User: The target is the bacterial translesion error-prone DNA polymerase V autoproteolytic subunit.

Target sequence: MKEDNHTRVNAIWGFEARTSLEVPLFTAGISAGFPSPADDFIDARLDLNEFLIAHPAATFFVRVEGTSMIEAGIHPGDILIVDRALEAKPGSIVIAVIDGEFTVKRFHCAGGRRLLLAENPRFSPIEITEGMNAEVWGVVSYVIHRV

Starting minibinder: MPEPPYLSPRAAIRELLGDDDGSYVARRQPDGRLVVVPADDPDGPPVVIDADPAAEELARRRRR

The predicted pose of the binder on its target:
């Protein structure tokens, strides 16, 4: 049986930009539990929208399936934050469209060649050239993973 | 107008945690990752948010 284990997008969402969310943020030094009401040090708050989303109108969430990117820290079921306003750099994780299919790849650029790599040596690199059915759709800015 | 449905960071975390309480706390790790847990179960399995999955070099070394 031949199985295609390329990491692929199986769901896509736009970003809900009108809802803000703040959570309490604690530093790693608070090991005796959470601060009590008597502690004056506890007013750090983190707005997850502002922290995670640099370009709201260009940001999408995707869920992925497949295992070809596990060694890059991307597992089946993960949700990725994708920013289409970012330019891919060598080493970026990107969402690529290859033959009309949304996949996750590592972007590489060497000697003027632009390459899309799996984190799996069994897969050949794909070169982005004029006339190829391969292009970068967006840059992965964050990976959200359930442990 | 976008055709896909919408999601937010809070909704993504809730979906992955399976918790409908909606109260979360975050801890920043020394390596830059953000760890998010329910406020009423801070020792449970977390959601981890990684800004840069650039740990591939270390993962290669550990595979040896």
């Amino acid at each position: 049986m031949k199985e295609d284990n390329h990491t692929r997008v199986n769901a896509i969402w736009g970003f809900e930009a009108r809802t803000s969310l703040e959570v309490p943020l604690f530093t790693a030094g608070i090991s005796a539990g959470f601060p009590s009401p008597a502690d004056d040090f506890i007013d750090a708050r983190l707005d997850l929208n502002e922290f995670l989303i640099a370009h709201p109108a260009a940001t999408f969430f995707v869920r992925v399936e497949g295992t070809s990117m596990i060694e890059a820290g991307i597992h089946p079921g993960d949700i990725l934050i994708v920013d289409r306003a970012l330019e891919a750099k060598p080493g970026s994780i990107v969402i690529a469209v290859i033959d009309g299919e949304f996949t996750v790849k590592r972007f590489h650029c060497a000697g003027g060649r632009r390459l899309l790599l799996a984190e799996n040596p069994r897969f050949s690199p794909i070169e982005i050239t004029e006339g190829m059915n391969a292009e970068v759709w967006g840059v992965v800015s964050y990976v959200i993973h359930r442990v | 107008m976008p055709e896909p449905p919408y999601l937010s960071p809070r909704a993504a975390i809730r979906e992955l945690l399976g918790d409908d309480d909606g109260s979360y706390v975050a801890r920043r790790q020394p390596d830059g990752r953000l760890v998010v847990v329910p406020a009423d179960d801070p020792d449970g399995p977390p959601v981890v948010i990684d800004a840069d999955p650039a740990a591939e070099e270390l993962a290669r070394r550990r595979r040896r």

Model: All structures and changes in binding here are computed predictions, not measurements.

User: The first design makes I13L and V48A. Binder Ile13 grazes target Leu48, while binder Val48 rests on target Val147 and shares a backbone hydrogen bond with target His145. What happens?

Model: Predicted binding is about the same, so the starting design remains the incumbent. Leu13 only brushes the target, and Ala48 gives up Val147 but keeps the backbone bond, which may matter more than the side chain.

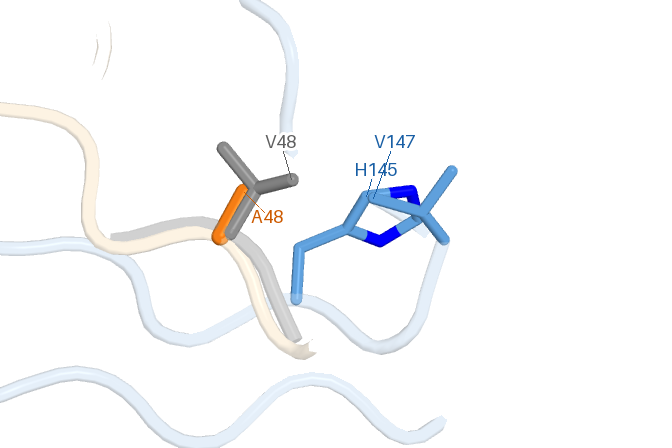
V48A near target His145 and Val147, with the old side chain gray, the new one orange and target residues blue. Throughout, dashed lines are the polar contacts of just the one model drawn; some don't hold up in repeat predictions, and the text doesn't count them.

User: What about R10M? Binder Arg10 lies against target Leu21.

Model: It makes no real difference to predicted binding. Met10 just skims target Val23 and Leu48, so the arginine's charge and its Leu21 contact seem dispensable.

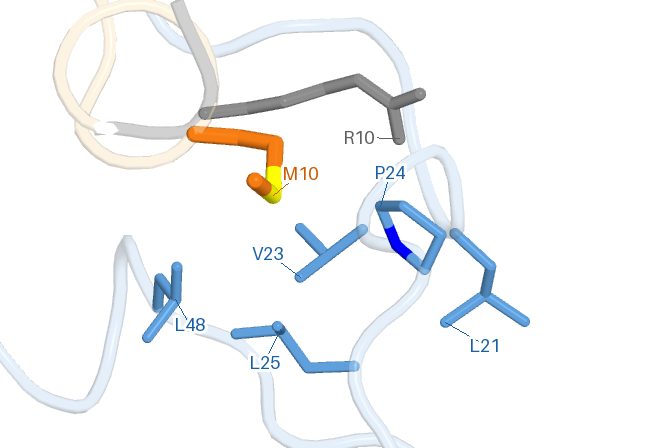
R10M near target Leu21, Val23 and Leu48.

User: And R10Y with R28W? Binder Arg10 meets target Leu21, and binder Arg28 lightly touches target Leu25, Phe26, Ala28 and Phe51.

Model: Predicted binding holds level. Tyr10 nestles among target Leu21, Val23, Leu48 and Asn49 and adds hydrogen bonds, including to target Asp47. Trp28 covers target Leu25 and Phe51. The contacts don't explain why this brings no gain.

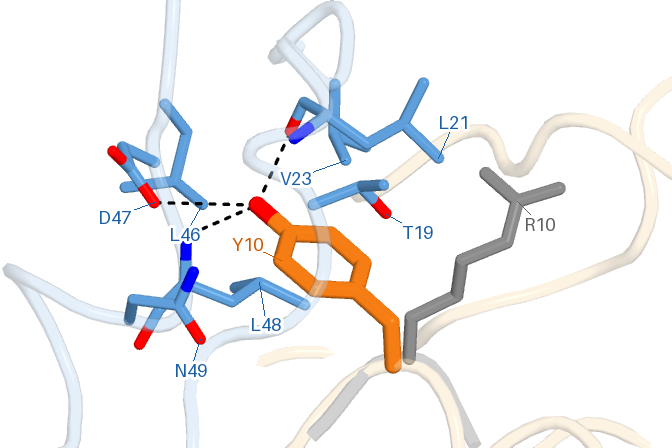
R10Y near target Leu21, Val23, Asp47, Leu48 and Asn49.

User: How about R27W and L34Q? Binder Arg27 grazes target Leu25 and Phe26, and binder Leu34 presses against target Leu46 and Phe51.

Model: Predicted binding is far weaker, and the complex cannot be placed reliably. A polar glutamine plausibly suits that greasy patch poorly, though the bulky tryptophan could also be responsible.

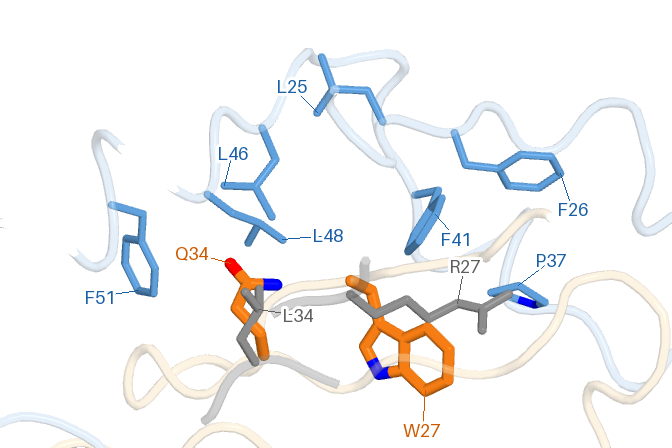
R27W and L34Q near target Leu25, Phe26, Leu46 and Phe51.

User: Next come V25I, V48A and P53S. Binder Val25 sits on target Pro24 and Phe26, binder Val48 meets target His145 and Val147, and binder Pro53 has no lasting contact.

Model: This design has weaker predicted binding and no dependable arrangement. V48A was tolerated earlier, so suspicion falls on extra bulk at 25 or the loss of a rigid proline in the binder's second helix.

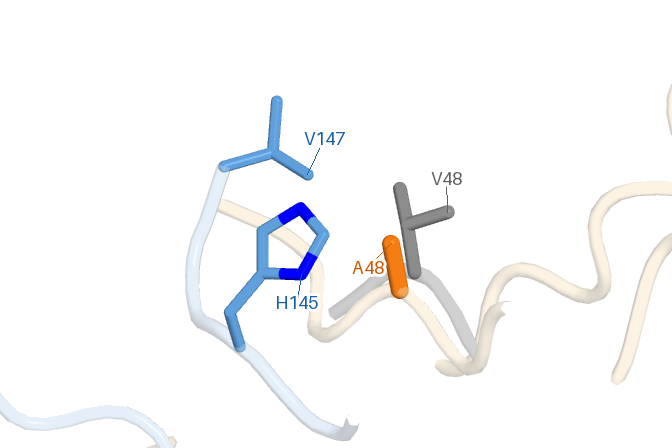
V48A near target His145 and Val147.

User: What do L7F and I13K do? Binder Leu7 lies on target Trp13 and Phe61, its backbone bonded to target Gly14 and Glu16. Binder Ile13 brushes target Leu48.

Model: They leave predicted binding much weaker and the binder's placement uncertain. The ring may not fit leucine's space, or lysine may put a charge in hydrophobic surroundings.

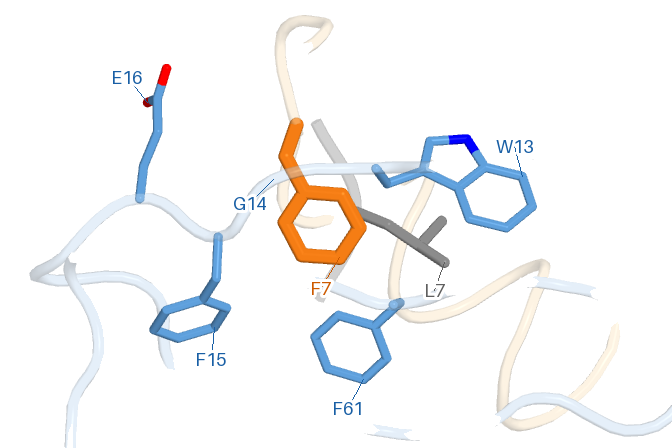
L7F near target Trp13, Gly14, Glu16 and Phe61.

User: Consider Y6F, P9N and R28I. Binder Tyr6 runs along target Gly14 to Glu16, binder Pro9 sits among target Phe15, Leu48, Asn49, Leu52, Ile53 and Phe61, and binder Arg28 skims the area around target Leu25.

Model: Weaker binding is predicted. Phe6 loses target Phe15, and Ile28 leans on Leu25. Asn9 hydrogen-bonds to Asn49 but gives up Phe15, Leu48 and Leu52. A polar group in this largely nonpolar pocket is the likeliest cost, though it isn't tested alone.

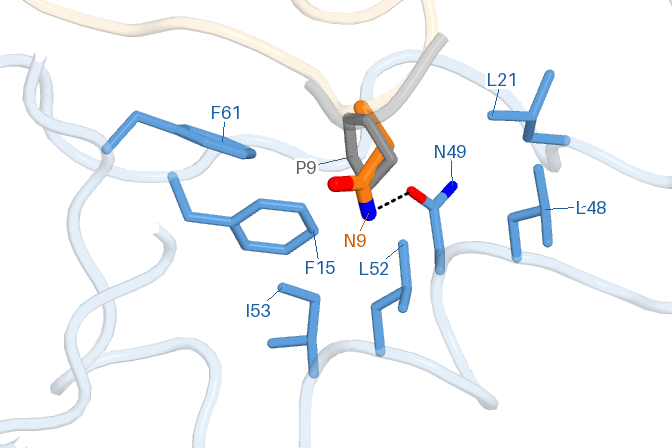
P9N near target Phe15, Leu48, Asn49, Leu52, Ile53 and Phe61.

User: And L17N with A26G? Binder Leu17 contacts target Arg146 through packing and a backbone hydrogen bond. Binder Ala26 pairs its backbone with target Pro24 and Phe26.

Model: Predicted binding weakens. Asn17 scarcely reaches Arg146, and Gly26 loses the bond to Phe26, perhaps because glycine loosens the strand. Either change could account for it.

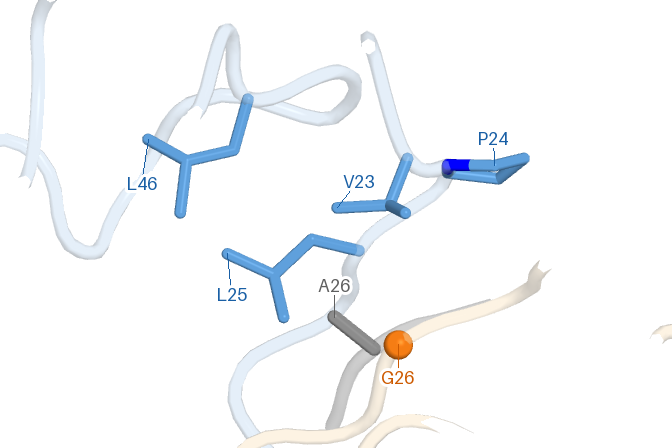
A26G near target Val23, Pro24 and Leu25.

User: What about A59N? Binder Ala59 has no consistent target contact.

Model: Predicted binding is essentially unchanged. Asn59 only grazes target Tyr142, probably too lightly to matter.

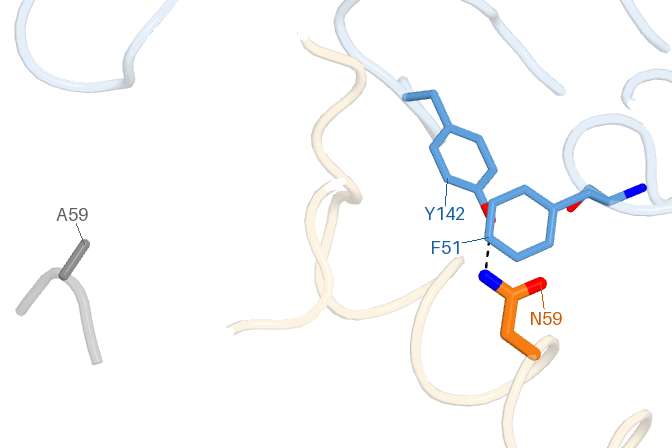
A59N near target Phe51 and Tyr142, with the old binder laid onto the new pose.

User: And D52T? Binder Asp52, in the loop after the third strand, also lacks a regular contact.

Model: Predicted binding is stronger, making this the incumbent. Thr52 fits against target Val140 and Ser141 and hydrogen-bonds to their backbone. Binder Ala55 and Leu58 also settle onto target Tyr142 and Leu86, respectively. Threonine favors extended backbones and offers a hydroxyl without aspartate's charge, so it probably lengthens the strand pairing.

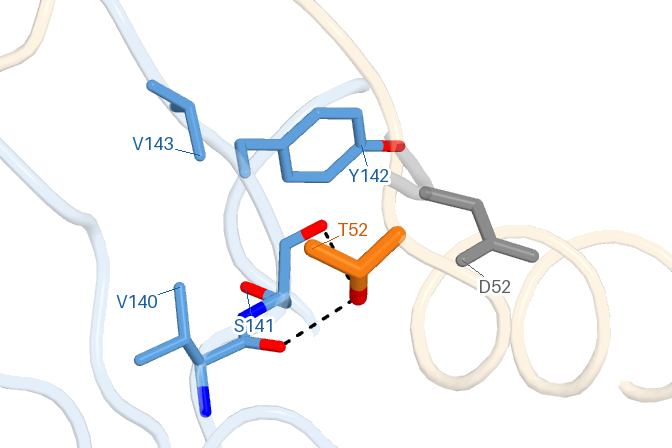
D52T near target Val140, Ser141 and Tyr142.

User: Onto that go L7M, S8N and A26V. Binder Leu7 now touches target Trp13, Phe61 and Ile79, binder Ser8 skims target Phe15 and its surroundings, and binder Ala26 pairs with target Pro24 and Phe26.

Model: The incumbent stays, with predicted binding about equal. Met7 reproduces leucine's contacts, and Asn8 reaches target Leu21. Val26 trades the Pro24 bond for packing with target Val23 and Leu25, perhaps an even exchange.

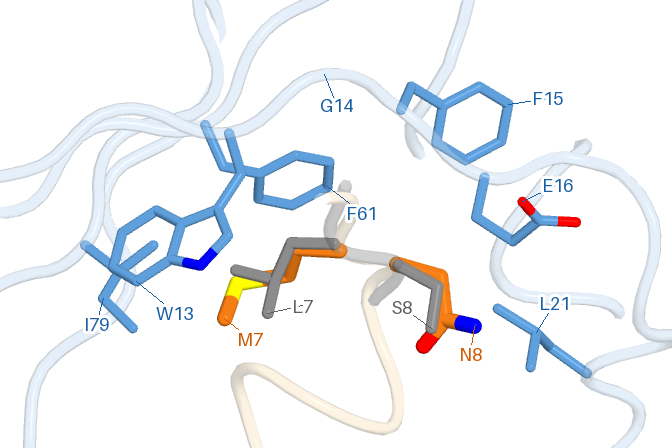
L7M and S8N near target Trp13, Leu21, Phe61 and Ile79.

User: How do D50S and A55G fare? Binder Asp50 bonds backbone to backbone with target Val143, and binder Ala55 rests on target Ser141 and Tyr142.

Model: Together they give stronger predicted binding and a new incumbent. Ser50 keeps the backbone bond, while Gly55 hardly touches the target. The contacts show no gain, but shedding a charge beside the paired strands or making room near Tyr142 might help.

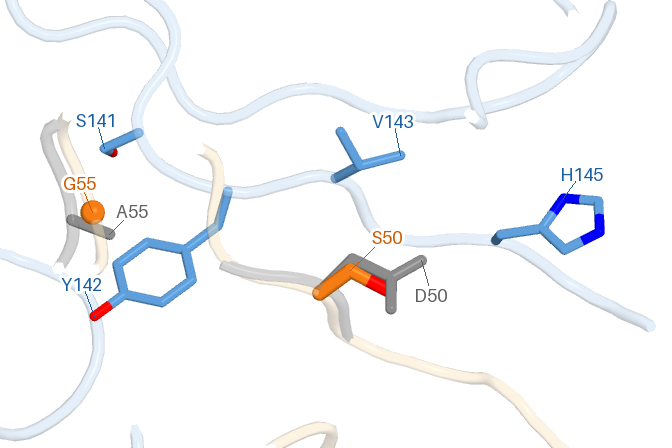
D50S and A55G near target Ser141, Tyr142 and Val143.

User: What about L7M alone, with binder Leu7 still against target Trp13, Phe61 and Ile79?

Model: No clear change in binding is predicted. Met7 loses Ile79 but retains Trp13, Phe61 and the backbone bonds, suggesting that a flexible hydrophobic chain can stand in for leucine.

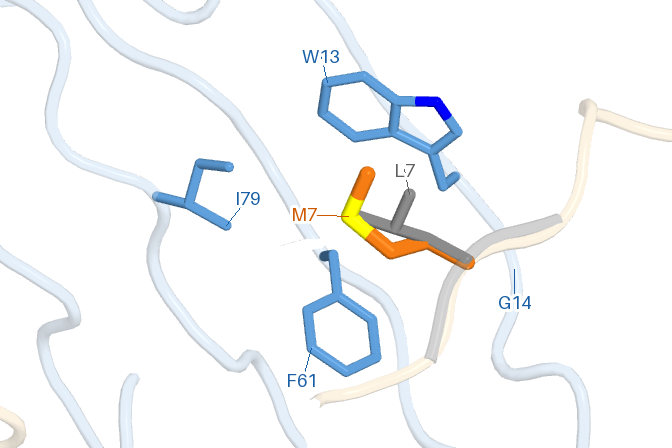
L7M near target Trp13, Phe61 and Ile79.

User: Now take P5E, R10I and R64Q. Binder Pro5 lies on target Trp13 and bonds to target Gly14's backbone. Binder Arg10 touches target Leu21, and binder Arg64 makes no stable contact.

Model: Predicted binding comes out stronger, and this becomes the incumbent. Glu5 keeps only the backbone bond, Ile10 brushes target Val23 and Leu48, and Gln64 stays clear. These contacts don't explain the gain. The binder becomes more negative, but no single mutation can be credited.

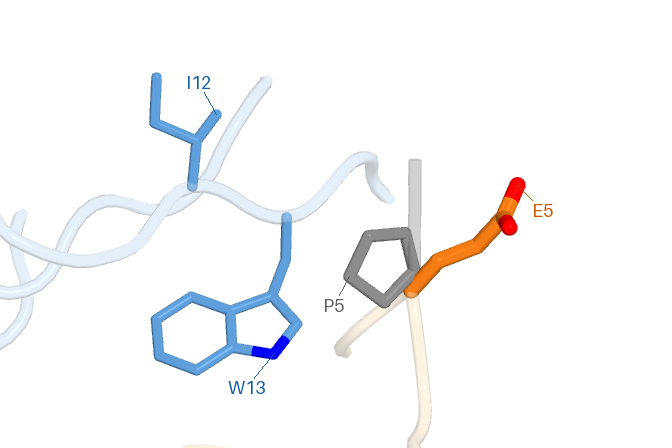
P5E near target Ile12 and Trp13.

User: And L7V, S8L and G55L? Binder Leu7 meets target Trp13 and Phe61, binder Ser8 touches target Ala17, and binder Gly55 skims target Ser141 and Tyr142.

Model: Binding is predicted to be far weaker. Val7 loses both aromatic partners and the backbone bond to target Gly14, although Leu8 reaches target Leu21 and Leu55 presses on Ser141 and Tyr142. Valine is probably too short where leucine and methionine both reach, and bulk at 8 or 55 may contribute.

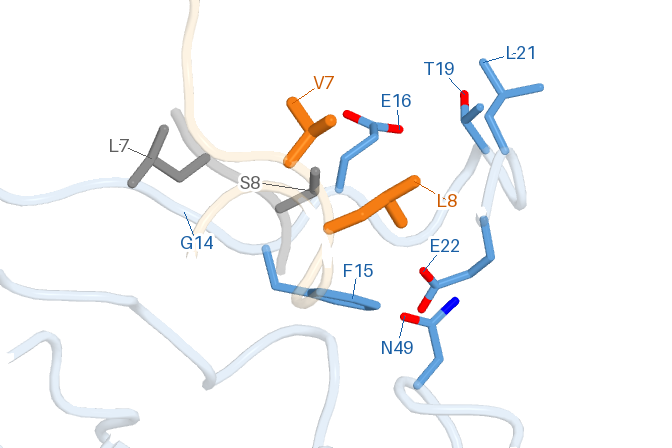
L7V and S8L near target Gly14, Glu16 and Leu21.

User: What of A26V with A59L? Binder Ala26 pairs with target Pro24 and Phe26, and binder Ala59 has no lasting partner.

Model: Predicted binding hardly moves. Val26 gains target Leu25, dropping the Pro24 bond but keeping Phe26, and Leu59 reaches target Phe51. The added packing may merely offset the lost bond.

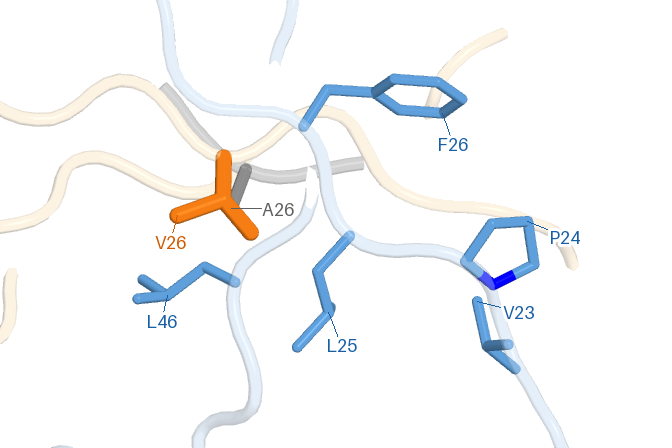
A26V near target Pro24, Leu25 and Phe26.

User: And L7M with V48L? Binder Leu7 lies on target Trp13 and Phe61, while binder Val48 now has just its backbone bond to target His145.

Model: The design matches the incumbent in predicted binding without replacing it. Met7 again mimics leucine. Leu48 keeps the bond and adds target Val147, a contact that again seems to matter little.

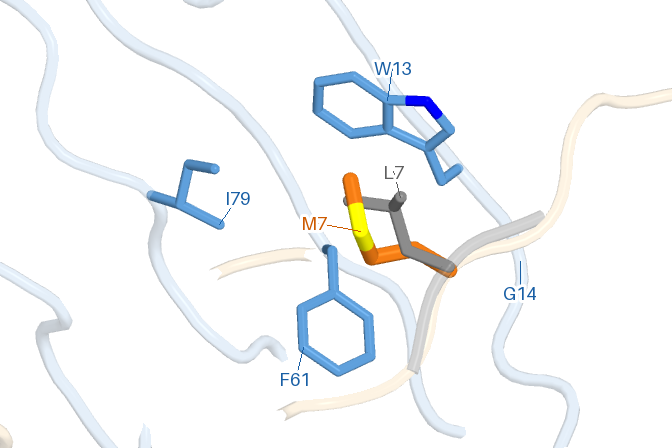
L7M near target Trp13, Phe61 and Ile79.

User: How about A12K, I13M and P46V? Binder Ala12 tucks against target Phe61 and Ile79, binder Ile13 grazes target Leu48, and binder Pro46 rests on target Val147 and bonds to its backbone.

Model: The prediction is for much weaker binding. Lys12 leaves alanine's niche for target Trp13 and comes close to the like charge of target Arg63. Met13 still only grazes Leu48, and Val46 keeps just the backbone bond. Binder Leu7 also loses Phe61. A long, positive side chain in that tight spot is the likeliest cause, though it isn't isolated.

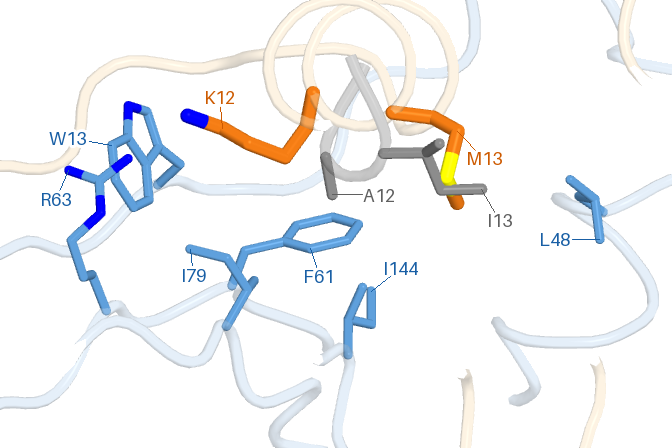
A12K and I13M near target Trp13, Leu48, Phe61, Arg63 and Ile79.

User: Which design is best overall?

Model: The one carrying P5E, R10I, D50S, D52T, A55G and R64Q. Its predicted binding is far stronger than the starting design's, and its interface is modelled with confidence.

Final sequence: MPEPEYLSPIAAIRELLGDDDGSYVARRQPDGRLVVVPADDPDGPPVVISATPAGEELARRRRQ

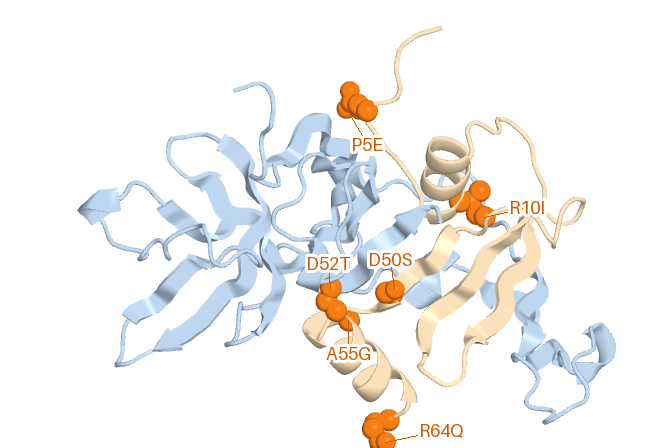
The whole final complex, with the target pale blue, the binder pale orange and side chains that differ from the start as orange spheres.

User: What does this target want from a binder?

Model: The predictions favor backbone pairing with three target stretches: Gly14 to Glu16, Pro24 to Phe26, and Ser141 to Val147. Threonine at binder position 52 extends the last of these and is the only improvement traced to a single mutation. Serine at 50 and glycine at 55 are favored as a pair.

Nonpolar side chains carry much of the remaining modelled interface. Binder position 7 suits leucine or methionine against target Trp13 and Phe61. Binder Pro9 fills the neighboring pocket, small Ala12 fits by target Ile79, and binder Leu17 and Leu34 cover target Arg146 and Phe51, respectively. Binder Leu16 and Ile49 meet target Ile144, though neither is varied. Binder positions 10, 48 and 59 tolerate several side chains, and extra contacts there bring no clear reward.

On the evidence of combined mutations, the predictions argue against valine or phenylalanine at binder position 7, polar replacements at 9, 17 or 34, glycine at 26, and a positive charge at 12 beside target Arg63.